Q: The target is a response regulator transcription factor from Micromonosporaceae, possibly just one domain of it, and the binder is a nanobody.

Target: MLTALQHEIVRMLARGASDRHIAHRLGLGLRTVQRHVSTIMQLLRVQSRFEAGVAVTRAGLLEELDAGARRSTDPTPDRPGGSGATT

Starting nanobody: QVQLQESGGGLVQAGGSLRLSCAASGRTDSIRTMGWFRQAPGKEREFVAAVLLVFGKTYYADSVKGRFTISRDNAKNTVFLQMNSLKPEDTAVYYCAGSERNDRRFGERDFNYWGKGTQVTVSS

Predicted starting complex, target first:
């Protein structure tokens, strides 16, 4: 299971952030981020950052932060119906 | 090569609670999703709840949201289903299921490993 920090890292990675950008945004050393990314990719059994991003997307982690995510078990409407639906 | 072992089923009165457990053993390294299905007499097996083990994300069927909670043991390949506010319509055989998928596909065909099932009976 990913730690809370690793959840942050994998979501940023899935949005295309580089390891340097992740390190800057999270206040971490670059080597620390690189170790976490390697661990995340091993846990996901993926061979590339692109595949990691696909895995995050198929699991619905990005859509769970936005209102109207249709792939969750919550059948929210197309338009915003809750507090997180301002997009 | 993967065995799923359920426990905790039984008879309970409406409004009561039960906790089901499912322990995975054998070659569990490849399991990425664990979940629960149920089958009432004369009905098809239906999805109840799942947890994506790498992400820790949980999902529920609408019929059980707010009443059932899936969780896992941090140290073991064990998942639990806490069932609260039980109703007679929750009466079914409950099956533990496992998948090598790391995604939100919760159809019966998306799971590779199955337990034998445990009976839950909710009396009115």

Where do they meet?

A: On a mostly helical target surface, where Leu2, Leu43, Leu44, Ala55, Val56, Ala59 and Leu61 form a hydrophobic patch, with Arg45, Arg58 and Glu63 nearby. The nanobody's CDR2 covers the patch, CDR1 faces target Arg45, and CDR3 lies along target Arg58 to Glu63. Numbering is sequential along each chain, with no antibody scheme. All structures and binding effects here are computed, not measured.

Q: With the starting nanobody as the template, the best design so far, what does p.Tyr59Thr in CDR2 do?

A: Predicted binding is essentially unchanged, and the template stays. Tyr59 hydrogen-bonds to the backbone of target Ala59, whereas the shorter threonine makes no lasting contact and the binder repositions. That bond appears dispensable.

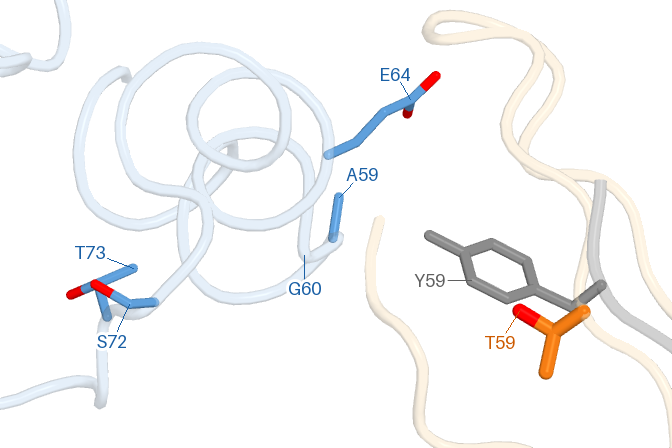
The replacement p.Tyr59Thr near target Ala59 and Gly60, with the old side chain gray, the new one orange and target residues blue. Each close-up shows one of several predicted models, with close polar atoms joined by dashes; some don't hold up in repeat predictions, and the text doesn't count them.

Q: What about p.Arg32Tyr, p.Gly56Pro and p.Asn102Leu, one in each CDR?

A: This mutant is a poorer predicted binder. In the template, Arg32 rests against target Arg45, Gly56 grazes target Met1, and Asn102 lightly touches target Leu44, Ala55 and Ala59. The mutant cannot be placed reliably, so its contacts are unknown and no single replacement can be blamed.

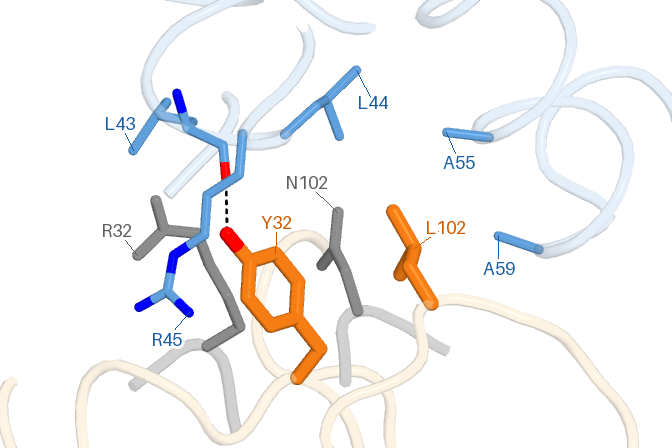
The replacements p.Arg32Tyr and p.Asn102Leu beside target Leu44, Arg45 and Ala59.

Q: And p.Arg32Gln alone, in CDR1?

A: It gives a far better predicted binder, which becomes the template. Arg32 holds a positive charge against target Arg45. Glutamine is neutral and, with the binder resettled, hydrogen-bonds to the backbone of target Leu43. Trading repulsion for a hydrogen bond probably explains the gain.

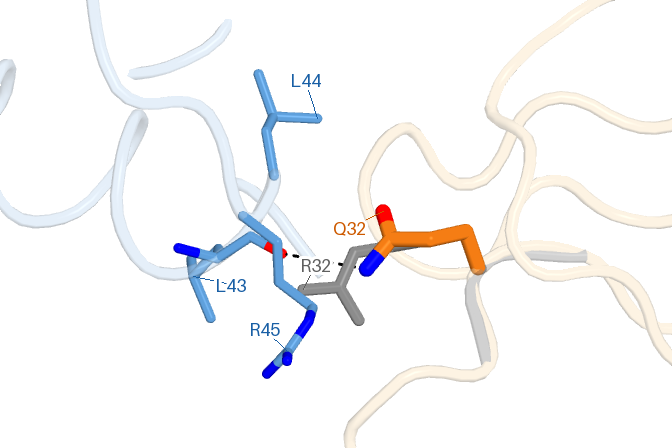
The replacement p.Arg32Gln with target Leu43, Leu44 and Arg45.

Q: How does p.Asn102Gln in CDR3 fare on this template?

A: The mutant is a poorer predicted binder. Both amides brush target Leu44, Ala55, Arg58 and Ala59, so the contacts do not explain the loss. The binder does move, perhaps to accommodate the extra methylene.

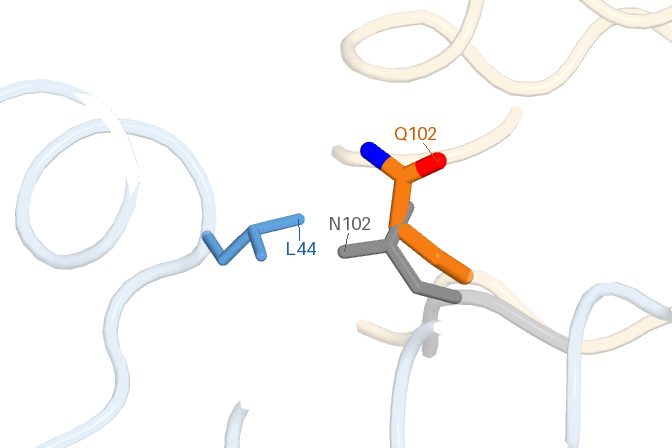
The replacement p.Asn102Gln near target Leu44.

Q: Suppose p.Gln32Glu in CDR1 is paired with p.Gly56Trp in CDR2?

A: The result is a far poorer predicted binder, with no trustworthy binding arrangement. Glutamate might attract target Arg45, but it cannot donate a hydrogen bond to the backbone of target Leu43 as glutamine can. Tryptophan adds great bulk beside target Met1. Either could be responsible.

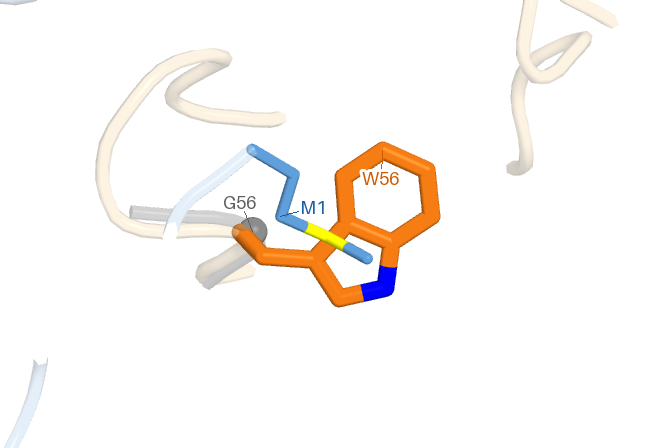
The replacement p.Gly56Trp near target Met1.

Q: What happens with p.Val54Ile in CDR2?

A: It makes a poorer predicted binder. Like valine, isoleucine forms a main-chain hydrogen bond with target Leu2 and sits against target Leu2, Leu43 and Leu44. The binder adjusts, and its Asp29 gains a hydrogen bond to target Arg45 involving the backbone. No lost contact at position 54 accounts for the result, though valine may already fill the space.

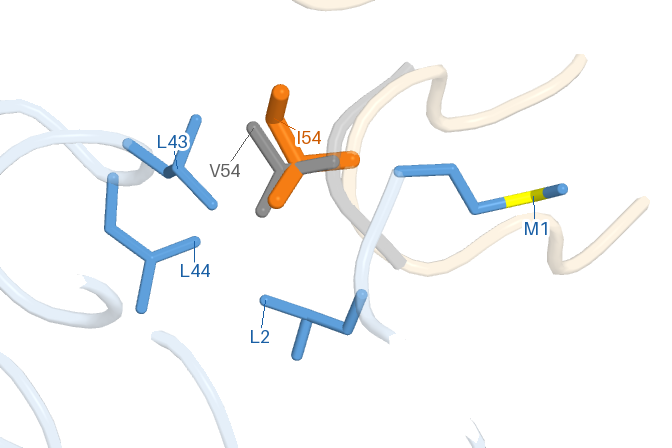
The replacement p.Val54Ile among target Leu2, Leu43 and Leu44.

Q: And p.Asp29Gly in CDR1?

A: The prediction is about level, so Asp29 stays. Its salt bridge with target Arg45 gives way to a hydrogen bond from the glycine backbone as the binder moves. The new bond may compensate, or the bridge may contribute little.

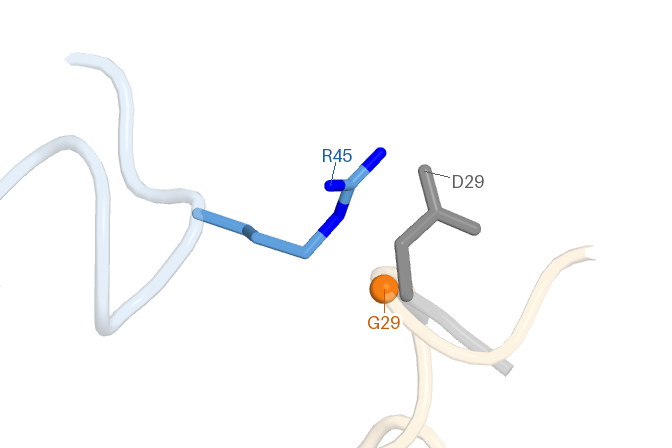
The replacement p.Asp29Gly beside target Arg45.

Q: What comes of p.Ser30Ile in CDR1 with p.Arg101Gln and p.Asp110Tyr in CDR3?

A: Together they make a better predicted binder, and all three enter the template. Position 30 skims target Arg45 before and after, and position 110 has no persistent target contact either way. Gln101, unlike Arg101, just reaches target Arg58 in the altered arrangement. Removing a positive charge near that arginine could help, but the credit cannot be divided.

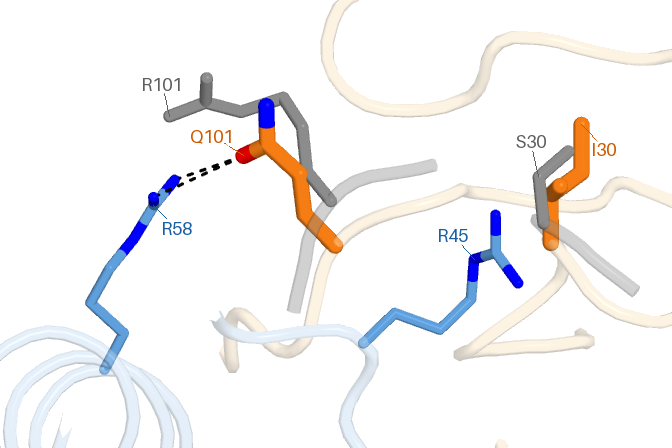
The replacements p.Ser30Ile and p.Arg101Gln with target Arg45 and Arg58.

Q: How about p.Gly56Arg and p.Tyr59Trp, both in CDR2?

A: That pair yields a poorer predicted binder. Arg56 lies against target Met1, which glycine only grazes, while Trp59 loses tyrosine's hydrogen bond to target Ala59 and keeps a faint contact. The binder also moves. Since threonine loses the same bond harmlessly, suspicion leans toward Arg56, though tryptophan's bulk could matter too.

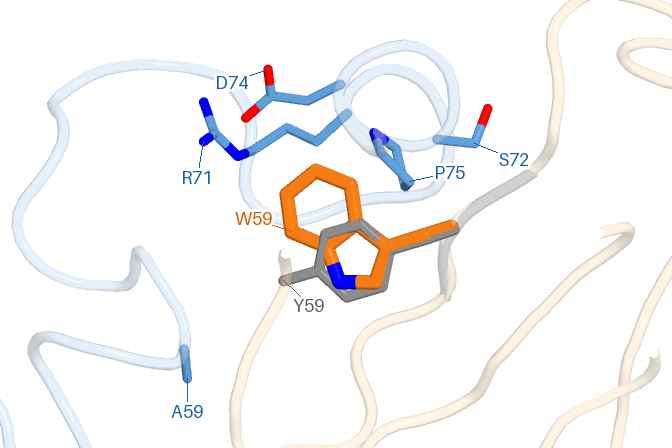
The replacement p.Tyr59Trp near target Ala59, Arg71 and Ser72.

Q: What if p.Tyr59Thr returns, alongside p.Gly107Val in CDR3?

A: This mutant is a better predicted binder, and the template takes both replacements. Thr59 again gives up the bond to the backbone of target Ala59, but the binder resettles and its Lys57 now bonds to that backbone. Neither glycine nor valine at 107 holds a target contact. Valine might restrict the loop usefully, but threonine's neutral result comes from an earlier template, so the cause remains open.

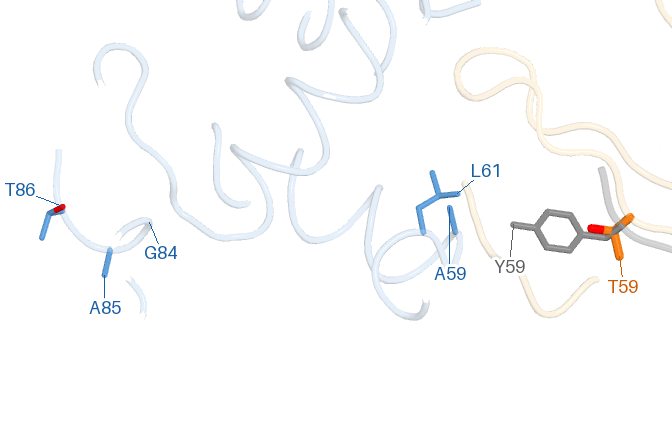
The replacement p.Tyr59Thr near target Ala59 and Leu61.

Q: What does p.Phe55Val do in CDR2?

A: It produces a far poorer predicted binder. Phe55 nestles among target Leu2, His7, Leu44, Ala55, Val56, Ala59 and Leu61, and its backbone hydrogen-bonds to target His7. With valine, no dependable placement emerges. A small branched side chain presumably cannot span the hollow that the ring fills.

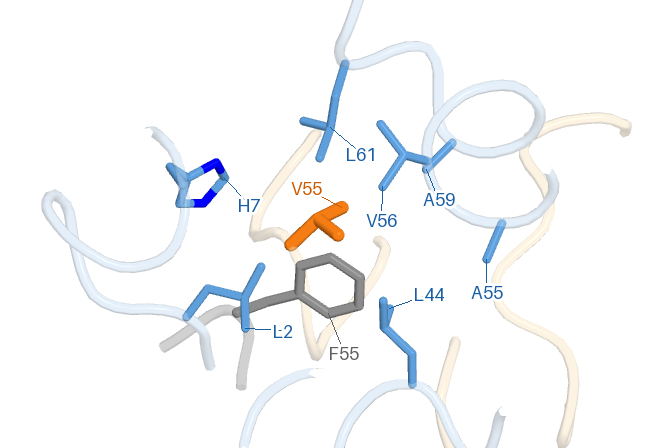
The replacement p.Phe55Val among target Leu2, His7, Leu44, Val56 and Leu61.

Q: And next door, p.Val54Tyr?

A: Here the mutant is a poorer predicted binder. The main-chain bond to target Leu2 survives, but of the three target leucines that valine packs against, tyrosine keeps only Leu43. The ring seems too large for this niche.

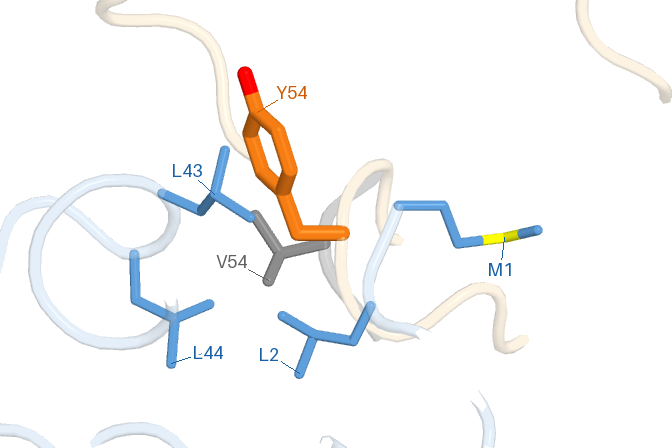
The replacement p.Val54Tyr with target Leu2, Leu43 and Leu44.

Q: How do p.Gln32Tyr in CDR1 and p.Gln101Lys and p.Arg104Lys in CDR3 work together?

A: They give a far poorer predicted binder. Tyr32 leans on target Leu44 and Arg45 but lacks the bond to the backbone of target Leu43. Gln101 hydrogen-bonds to target Arg58 in this template, and Lys101 loses that contact while restoring a positive charge. Lys104 keeps arginine's main-chain bond with target Arg58, its packing against target Ala59 and Gly60, and its salt bridge with target Glu63. The lost glutamines are thus the likelier causes, though neither is isolated.

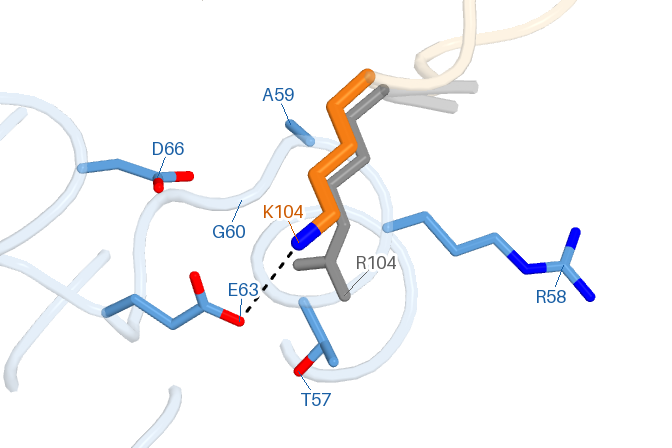
The replacement p.Arg104Lys beside target Arg58, Ala59, Gly60 and Glu63.

Q: What about p.Gly56Met by itself, in CDR2?

A: A poorer predicted binder results, although methionine turns a glancing contact with target Met1 into real packing. Glycine permits backbone angles that other residues resist, and the loop may need these next to Phe55.

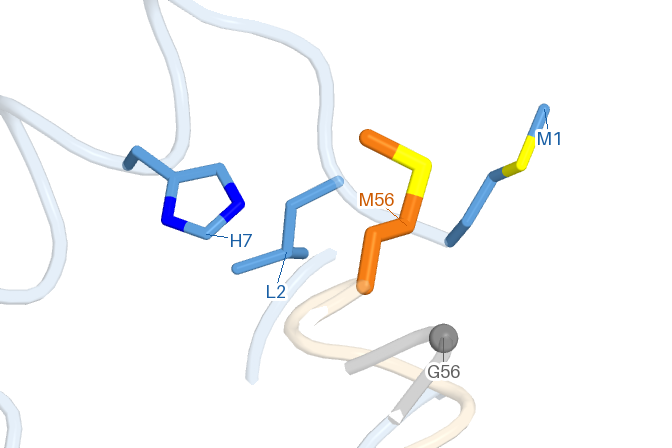
The replacement p.Gly56Met near target Met1, Leu2 and His7.

Q: And p.Gly56Leu?

A: Leucine also makes a poorer predicted binder. It settles against target Met1, as does the binder's framework residue Asn74, yet the added contact brings no benefit. Every mutant lacking Gly56 fares worse, consistent with a need for its flexibility or small size.

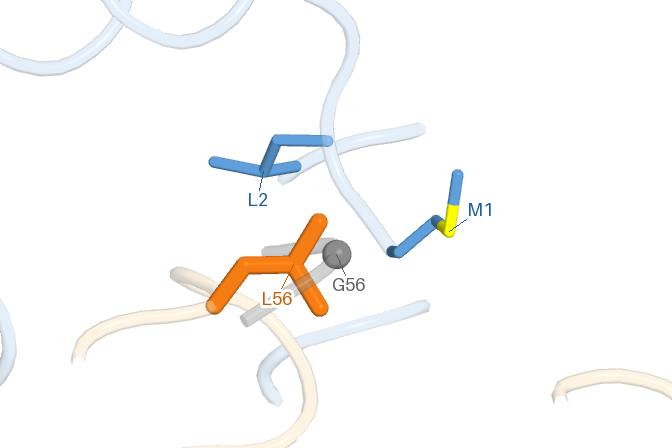
The replacement p.Gly56Leu near target Met1 and Leu2.

Q: What follows from p.Ile30Ser in CDR1 with p.Asn102Ile in CDR3?

A: The combination is a poorer predicted binder. The restored Ser30 grazes target Arg45 just as isoleucine does. Ile102 exchanges asparagine's light contacts for packing against target Ala59 and a backbone hydrogen bond to target Arg58, and Gln32 gains a bond to the backbone of target Leu44. These contacts do not explain the decline, and either replacement may cause it.

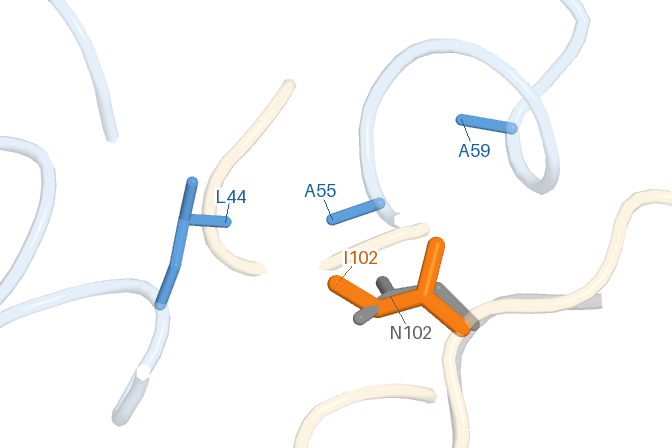
The replacement p.Asn102Ile near target Leu44, Ala55 and Ala59.

Q: And p.Phe55Ile in CDR2 with p.Asn102Phe in CDR3?

A: This one is a far poorer predicted binder, with no reliable placement on the target. It removes the ring from the hydrophobic hollow and adds one where Asn102 only brushes the surface. The valine result suggests that losing Phe55 could suffice, but Phe102 may contribute.

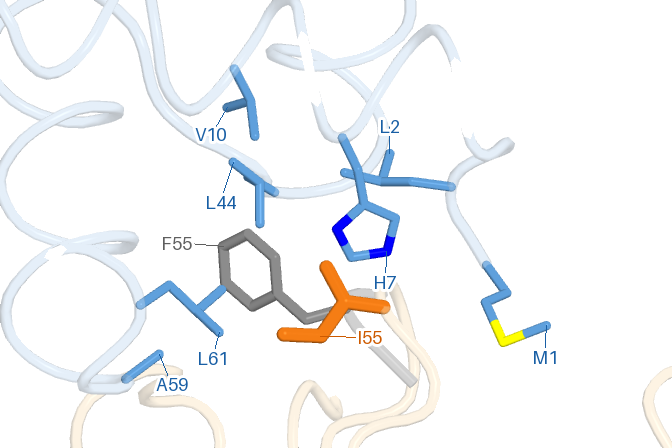
The replacement p.Phe55Ile among target Leu2, His7, Val10, Leu44 and Leu61.

Q: How does p.Asp29Ser in CDR1 fare with p.Val54Met and p.Lys57Arg in CDR2?

A: The three make a far poorer predicted binder. In a shifted arrangement, Ser29 loses the salt bridge with target Arg45. Met54 keeps the main-chain bond to target Leu2 and its contacts with target Leu43 and Leu44, but packs against target Met1 instead of Leu2. Arg57 bonds to the backbone of target Gly60 as well as Ala59. Methionine is a plausible culprit, since other larger residues at 54 also do worse, but it is not examined alone.

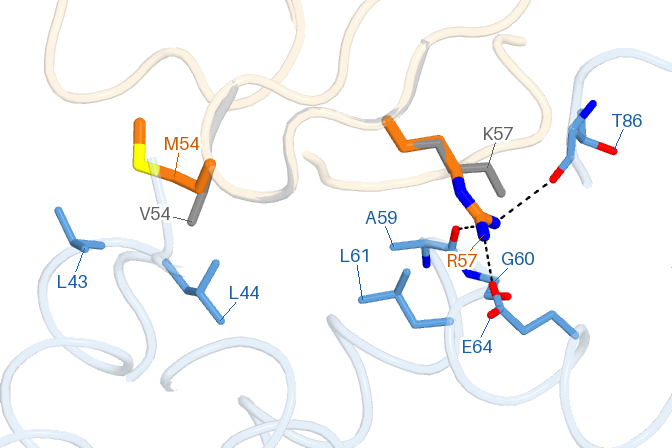
The replacements p.Val54Met and p.Lys57Arg with target Leu43, Leu44, Ala59 and Gly60.

Q: What about p.Arg27Leu in CDR1, p.Leu53Thr in CDR2 and p.Arg105Lys in CDR3?

A: The mutant is a poorer predicted binder. Leu27 removes a positive charge near target Arg45 and makes no stable contact itself. Position 53 still skims target Met1, and position 105 has no lasting target contact before or after. The contacts offer no explanation, and any benefit from reduced repulsion may be masked by the other replacements.

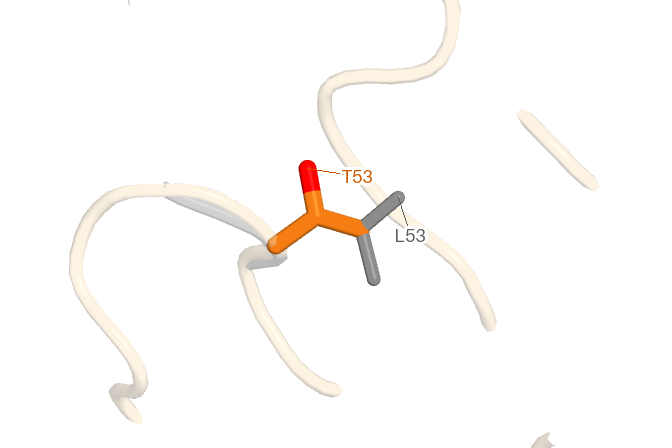
The replacement p.Leu53Thr, with no target residue close enough to draw.

Q: Which design is best overall?

A: The template carrying p.Ser30Ile, p.Arg32Gln, p.Tyr59Thr, p.Arg101Gln, p.Gly107Val and p.Asp110Tyr. It is a far better predicted binder than the starting nanobody, and its interface is modelled with confidence.

Final nanobody: QVQLQESGGGLVQAGGSLRLSCAASGRTDIIQTMGWFRQAPGKEREFVAAVLLVFGKTTYADSVKGRFTISRDNAKNTVFLQMNSLKPEDTAVYYCAGSEQNDRRFVERYFNYWGKGTQVTVSS

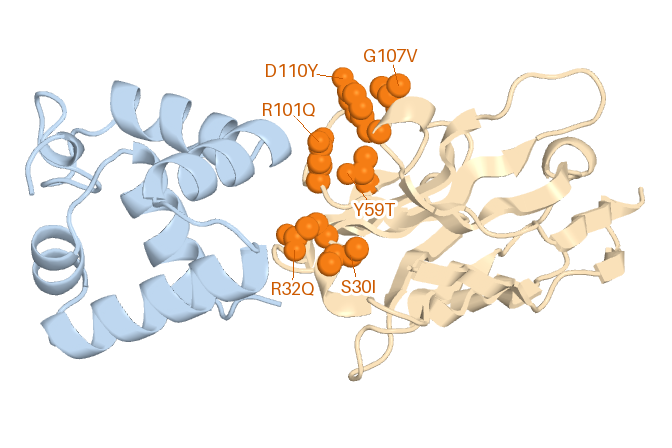
The whole final complex, with the target pale blue, the binder pale orange and side chains that differ from the start as orange spheres.

Q: What does this target want from a binder?

A: The predictions favor a closely fitted CDR2 on the hydrophobic patch: the aromatic ring of Phe55 in the hollow, compact Val54 among the target leucines with a main-chain bond to target Leu2, and glycine at 56. Beside the patch they favor neutral, hydrogen-bonding side chains, above all Gln32 at the backbone of target Leu43 and, less certainly, Gln101 at target Arg58. Binder Lys57 bonds to the backbone of target Ala59, and binder Arg104 supplies a positive partner for target Glu63. The bonds made by the side chains of Tyr59 and Asp29 appear replaceable.

The predictions argue against a positive charge at binder position 32 next to target Arg45, a smaller aliphatic residue at 55, and extra bulk at 54, 56 and probably 102. Added contact with target Met1 brings no predicted reward in these mutants.